# Substitutions in a minibinder against an NlpC/P60 family protein

The target is an NlpC/P60 family protein from Dialister micraerophilus.

Target sequence: MIEYEDLLDIPYKHNGRDKNGIDCYGLVVEVFKRYGIKVPEYQAPYHDYKKINDLYMEDTNNGIWEKTHYTETAPPLAVAMRLGSSVVNHIGVYIGDNKIIHCTENFNVSVFDNTSPQYKRLIVGYYKLRGVQ

Starting binder sequence: MSYSQEEKGIFVNDLKKLEEFLKELGVPEDQIKIVLEDAKKYPGDTLVMVRYNPETGKLKFNIIPLN

Modelled complex:
């Protein structure tokens, strides 16, 4: 499992990509980098839920991301979630040891247990980079 | 319970259950009262996310209304 404790409490910042501020995809970029994996670069408008949803929910065979599960594929895994939404609007990273790291606007970077019943209900799926993992 | 920096969450439709959850995490009564007062502002079900660090006494929480 990678070292992640220095990422905790980094403040949320729309399109942030560093320790002064990071958004949910910026955290994905940083965590995958710690595993030696480069993810697609993209900038999204603030709260572009459709683009997040299109990347993870609707493209399992021809997209960049392949749906999997944390019991089948070693970390890192992108984790698509619904936070107070009927569609995927949030993304975190499974980093092993039943931990998902994520960044939310009013809570900043934090870690939760992905086996917790409360969080299991929010998770739509786990994704690996096709052809890389 | 794994502590210090791990986020915990609860689906809340009853402030009494939120209070019990916070007590189980070891949150002091004065801080519990603050969370309950804030949660009262939401008429429906919520997800309450909490991190409590007993070494620093620092509590973070966020309340997300459910649609």
């Amino acid at each position: 499992m990678i070292e992640y404790e220095d990422l905790l409490d980094i403040p949320y910042k729309h399109n942030g990509r560093d320790k002064n501020g990071i958004d949910c995809y910026g955290l994905v970029v940083e965590v995958f980098k710690r595993y030696g994996i480069k993810v697609p670069e993209y900038q999204a408008p603030y709260h572009d839920y459709k683009k997040i949803n299109d990347l993870y929910m609707e493209d399992t065979n021809n997209g960049i991301w392949e749906k999997t599960h944390y019991t089948e594929t070693a970390p890192p895994l992108a984790v698509a979630m619904r936070l107070g939404s009927s569609v995927v609007n949030h993304i975190g990273v499974y980093i092993g040891d039943n931990k998902i790291i994520h960044c939310t606007e009013n809570f900043n970077v934090s870690v939760f247990d992905n086996t917790s019943p409360q969080y299991k209900r929010l998770i739509v799926g786990y994704y690996k980079l096709r052809g890389v993992q | 319970m794994s502590y210090s920096q791990e986020e915990k969450g609860i689906f809340v439709n009853d402030l009494k259950k939120l209070e019990e959850f916070l007590k189980e995490l070891g949150v002091p009564e004065d801080q519990i009262k603050i969370v309950l007062e804030d949660a009262k502002k939401y008429p429906g079900d919520t997800l309450v996310m909490v991190r409590y660090n007993p070494e620093t006494g620092k509590l973070k929480f966020n309340i997300i209304p459910l649609n």

All structures and effects on binding described here are computed predictions, not measurements.

## Methionine 49 to arginine

Once arginine replaces methionine 49 in the starting binder, predicted affinity is much higher. The methionine, on the binder's second strand, rests against target Phe107. Arginine keeps that contact and also reaches target Thr104, lying against it and forming a hydrogen bond. A long side chain with a hydrogen-donating tip seems to suit this pairing of an aromatic ring and a polar neighbor. This mutant becomes the template, the best design so far, on which new substitutions are made and judged.

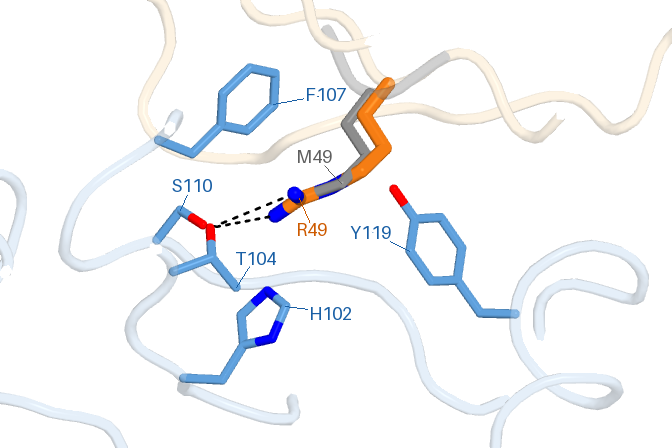
Methionine 49 to arginine, with the old side chain gray, the new one orange, and target His102, Thr104, Phe107, Ser110 and Tyr119 blue. Throughout, dashed lines are the polar contacts of just the one model drawn; the description keeps to bonds found in a majority of the models.

## Phenylalanine 11 to tyrosine, isoleucine 64 to alanine, asparagine 67 to aspartate

With these three substitutions, affinity is expected to decrease. On the first strand, Tyr11 preserves the contacts with target Gln118, Arg121 and Leu122, while the terminal Asp67 meets target Ser85. However, Ala64 on the third strand no longer reaches target Leu83, and binder Leu47 parts from target Leu122. Lost hydrophobic contact may explain the decline, though no single substitution can be blamed. The template is kept.

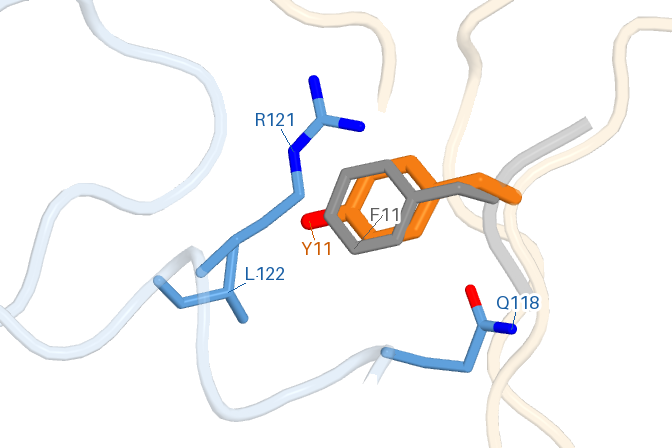
Phenylalanine 11 to tyrosine, beside target Gln118, Arg121 and Leu122.

## Phenylalanine 61 to glutamate

For phenylalanine 61 to glutamate, predicted binding is far lower, and the binder cannot be placed reliably. This third-strand residue only grazes target Phe107, so its contacts do not explain the loss. Perhaps the ring supports the binder's own fold, which a charge would disturb. Phe61 stays.

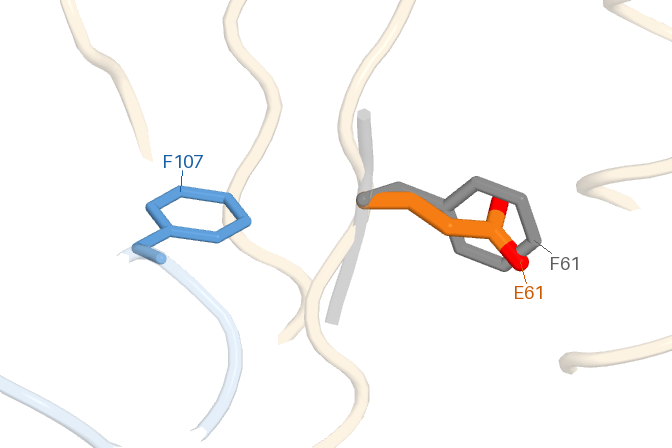
Phenylalanine 61 to glutamate, overlaid on the template's pose near target Phe107.

## Glutamate 6 to glycine, glutamate 7 to isoleucine, asparagine 67 to aspartate

Once these substitutions are made, the binder is predicted to grip far more loosely than the template, with no dependable bound arrangement. In the template, loop residue Glu7 hydrogen-bonds to target His102, Ser110 and Tyr119, which an isoleucine side chain cannot do. That is a plausible cause, although Gly6 also removes a side chain that touches target Val111. None of the three is kept.

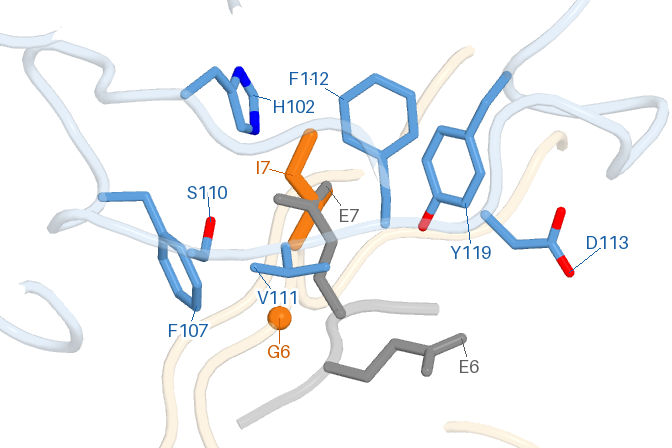
Glutamate 7 to isoleucine and glutamate 6 to glycine, with target His102, Ser110, Val111, Asp113 and Tyr119.

## Glutamate 7 to asparagine, asparagine 62 to histidine, leucine 66 to serine

With this trio in the sequence, computed affinity is much lower and the binding position uncertain. Asn7 is polar but shorter than glutamate and uncharged, so it may miss the same partners. His62 also alters a third-strand contact with target Asn106 and Phe107, whereas binder Leu66 has no lasting contact to lose. The template stands.

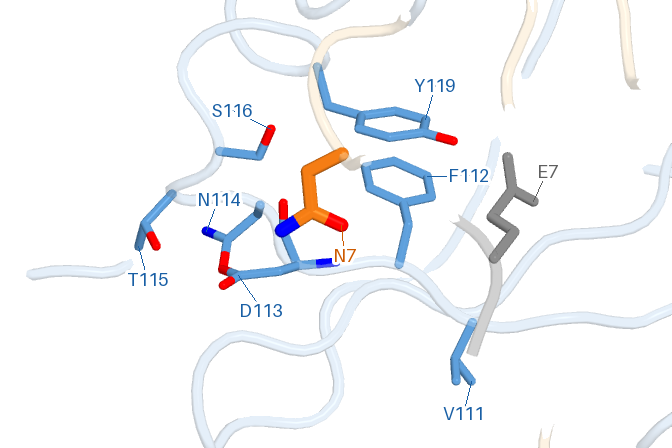
Glutamate 7 to asparagine, overlaid on the template's pose near target Val111, Phe112, Asp113 and Tyr119.

## Phenylalanine 11 to asparagine, arginine 51 to methionine, lysine 60 to arginine

After these substitutions, affinity is expected to fall sharply, and no trustworthy complex emerges. Asn11 lacks the ring that lies against target Leu122, Met51 cannot retain the salt bridge to target Asp9, and Arg60 changes a neighbor of target Phe107. Their effects cannot be separated, and all are dropped.

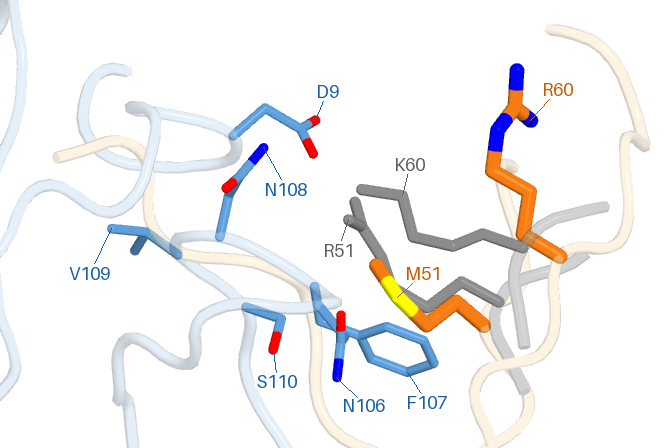
Lysine 60 to arginine and arginine 51 to methionine, overlaid on the template's pose near target Asp9, Phe107 and Ser110.

## Isoleucine 10 to valine, phenylalanine 11 to arginine, asparagine 62 to lysine

For this mutant, modelled binding is lower. Arg11 loses contact with target Leu122 and brings a positive charge close to target Arg121, which probably repels it. Lys62 keeps target Phe107 but loses Asn106, while Val10, like isoleucine, only brushes target Gln118. The template is unchanged.

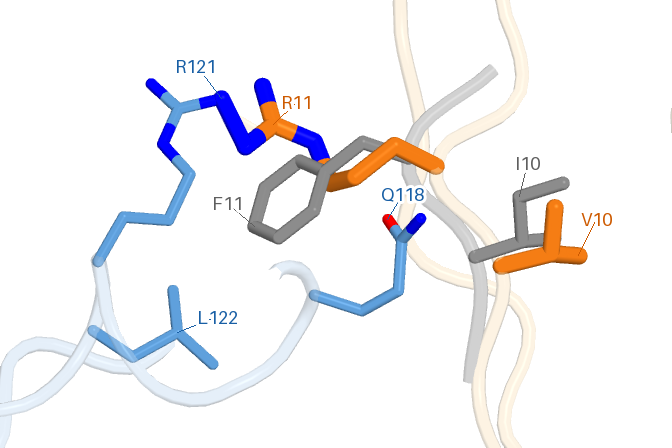
Phenylalanine 11 to arginine and isoleucine 10 to valine, beside target Gln118, Arg121 and Leu122.

## Leucine 47 to phenylalanine

Once leucine 47 becomes phenylalanine, the binder is predicted to hold the target more tightly than the template does. From the second strand, leucine reaches only target Leu122, whereas the ring also covers Gln118 and Tyr119. Binder Gly9 gains a backbone hydrogen bond to target Tyr119, and binder Ile10 settles against Gln118. The larger side chain appears to fill out the fit against this helical patch. This mutant becomes the template.

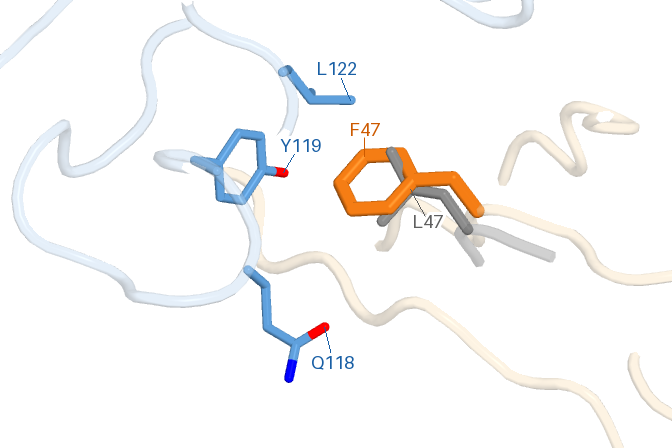
Leucine 47 to phenylalanine, beside target Gln118, Tyr119 and Leu122.

## Glutamate 7 to methionine

With methionine in place of glutamate 7, predicted affinity is much lower, and the binder has no reliable placement. Methionine offers similar reach but no carboxylate to accept hydrogen bonds from target His102, Ser110 and Tyr119. This lone substitution suggests that filling the space is not enough. Glu7 stays.

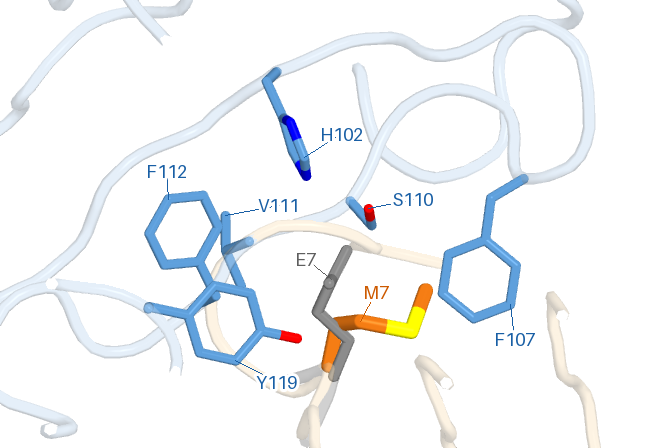
Glutamate 7 to methionine, overlaid on the template's pose near target His102, Ser110 and Tyr119.

## Arginine 51 to glutamate

If arginine 51 changes to glutamate, affinity is expected to stay about the same. This second-strand position trades a salt bridge with target Asp9 for a like-charge pairing, yet still leans on target Phe107. The bridge apparently adds little, as is common when water can screen the charges. The template keeps Arg51.

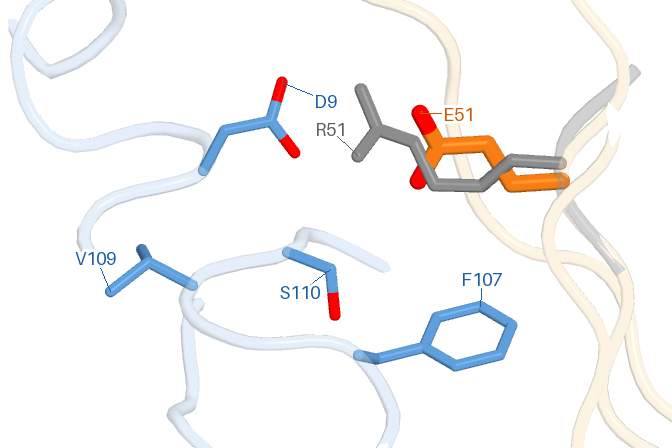
Arginine 51 to glutamate, beside target Asp9, Phe107, Val109 and Ser110.

## Methionine 1 to glycine, glutamine 5 to proline, glutamate 37 to aspartate

For this combination, predicted binding is higher. Pro5 gives up glutamine's hydrogen bond to target Glu5, stays against target Leu8 and gains a main-chain hydrogen bond with target Val111. Elsewhere, binder Arg51 and Asn62 gain hydrogen bonds while Arg49 and Lys60 lose them. Proline may steady the loop, and binder positions 1 and 37 make no lasting target contact, but the credit belongs to the set. All three enter the template.

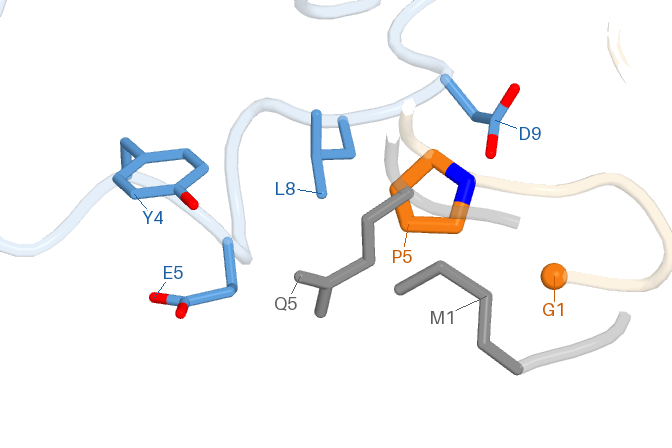
Glutamine 5 to proline and methionine 1 to glycine, with target Tyr4, Glu5, Leu8 and Asp9.

## Phenylalanine 11 to leucine

Once phenylalanine 11 becomes leucine, the modelled grip is far looser than the template's, and the complex is poorly defined. Leucine is hydrophobic too, but it may not match the ring's broad fit against target Gln118, Arg121 and Leu122. Phe11 stays.

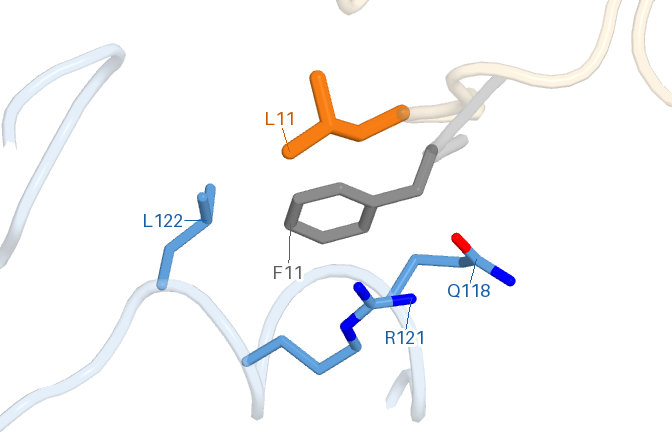
Phenylalanine 11 to leucine, overlaid on the template's pose near target Gln118, Arg121 and Leu122.

## Arginine 49 to glutamate

Once glutamate replaces arginine 49, computed affinity is much lower. Glu49 still touches target Phe107 but loses Thr104 entirely, and binder Pro5 leaves target Leu8. Methionine also fails to engage Thr104, which supports that contact as the source of arginine's advantage. Arg49 is retained.

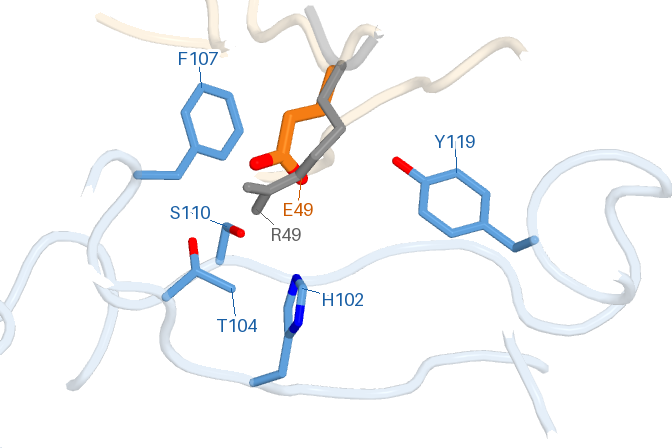
Arginine 49 to glutamate, beside target His102, Thr104 and Phe107.

## Glutamate 7 to arginine

If glutamate 7 changes to arginine, affinity is expected to drop steeply, with no convincing bound structure. A bulky, positive hydrogen-bond donor probably cannot replace the carboxylate among target His102, Ser110 and Tyr119. The mutant is set aside.

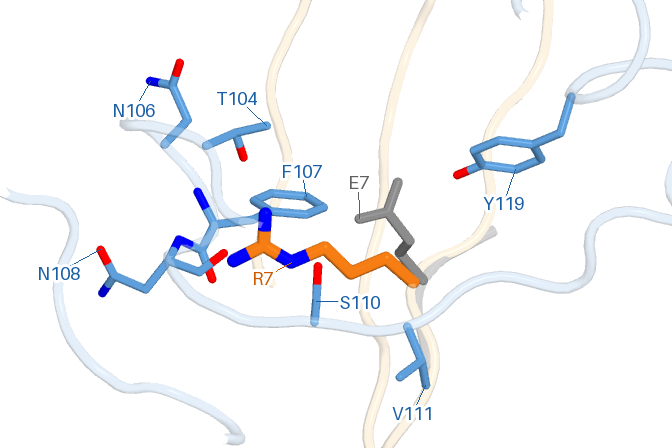
Glutamate 7 to arginine, overlaid on the template's pose near target Phe107, Ser110, Val111 and Tyr119.

## Isoleucine 10 to arginine

For isoleucine 10 to arginine, predicted binding is roughly steady. Either side chain rests on target Gln118, suggesting a tolerant position. Binder Lys60 gains a hydrogen bond to the backbone of target Phe107 as Arg51 loses its own, and binder Pro5 loses its contacts. The template keeps Ile10.

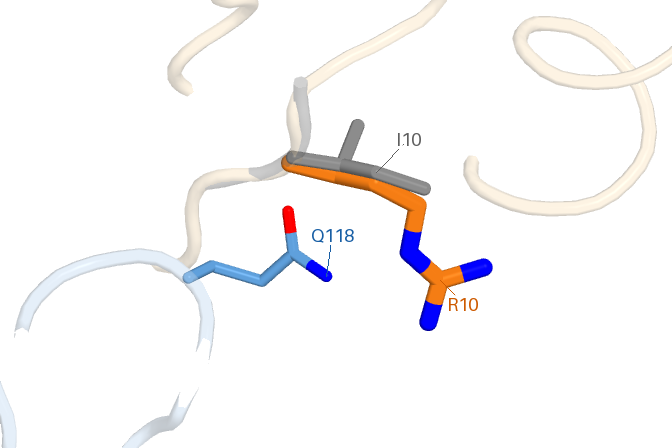
Isoleucine 10 to arginine, beside target Gln118.

## Proline 5 to glycine, phenylalanine 11 to isoleucine, arginine 51 to tryptophan

Once these substitutions are made, the binder is predicted to hold on more loosely than the template. Gly5 loses target Leu8 and the main-chain bond to Val111, and Ile11 misses target Leu122. Trp51 stays against target Phe107 without arginine's polar contacts. New salt bridges, from binder Glu6 to target Lys99 and binder Lys58 to target Asp9, apparently do not compensate. None of the three is kept.

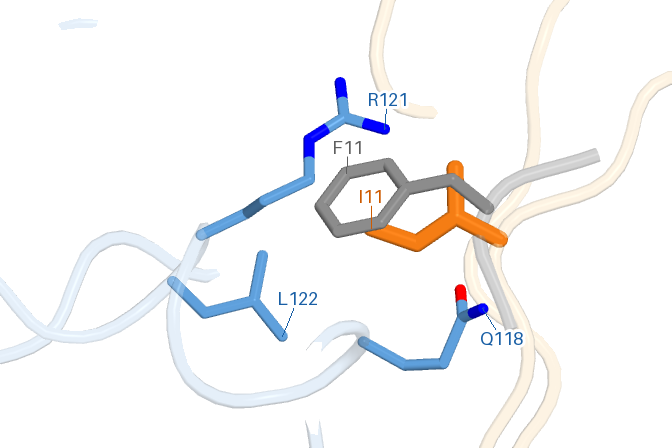
Phenylalanine 11 to isoleucine, beside target Gln118, Arg121 and Leu122.

## Lysine 60 to tryptophan

With tryptophan in place of lysine 60, predicted affinity is lower. Both residues contact target Phe107 from the third strand, so the ring finds no new partner. Binder Pro5 loses target Leu8 and Val111, while binder Ser4 picks up Leu8 and Asp9. These mixed shifts do not clearly explain the decline. Lys60 stays.

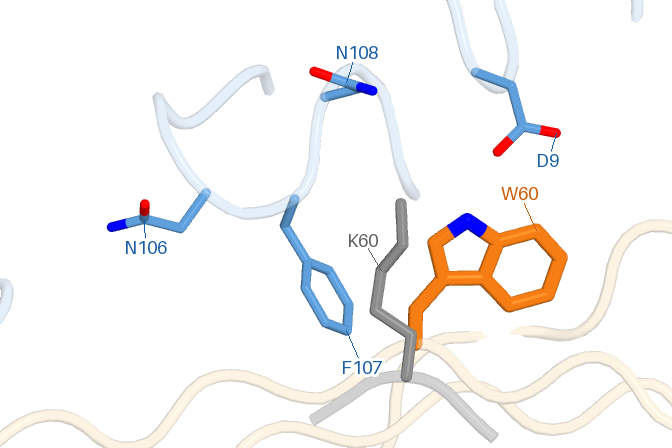
Lysine 60 to tryptophan, beside target Asp9, Asn106, Phe107 and Asn108.

## The substitutions carried forward

The best design combines methionine 1 to glycine, glutamine 5 to proline, glutamate 37 to aspartate, leucine 47 to phenylalanine and methionine 49 to arginine. It is predicted to bind far better than the starting binder, with a confidently modelled interface.

Final sequence: GSYSPEEKGIFVNDLKKLEEFLKELGVPEDQIKIVLDDAKKYPGDTFVRVRYNPETGKLKFNIIPLN

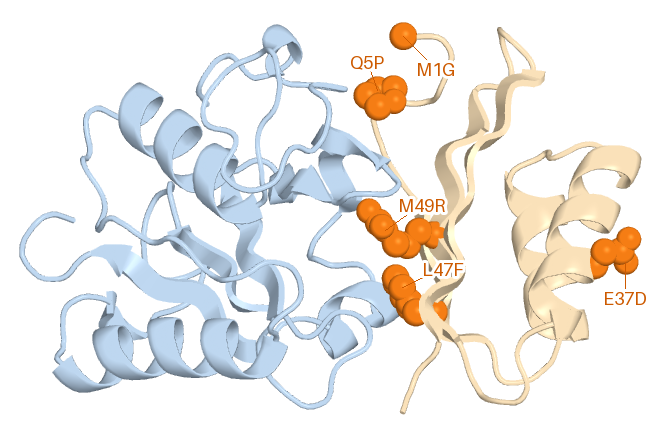
The final complex, with the target pale blue, the binder pale orange and the substituted side chains as orange spheres.

## What the predictions favor

The predictions favor a binder that surrounds target Phe107 and covers the helical patch from Gln118 to Leu122. Near Phe107, they call for glutamate at binder position 7, bonding to target His102, Ser110 and Tyr119, and arginine at 49, reaching target Thr104. On the helical patch, they prefer phenylalanine at both binder positions 11 and 47. Binder Pro5 is favored too, though it is tested only alongside Gly1 and Asp37.

Binder position 10 tolerates arginine and 51 tolerates glutamate, so even a salt bridge can be dispensable. The models argue against replacing binder Glu7 or Phe11, putting glutamate at 49 or 61, and enlarging Lys60 to tryptophan.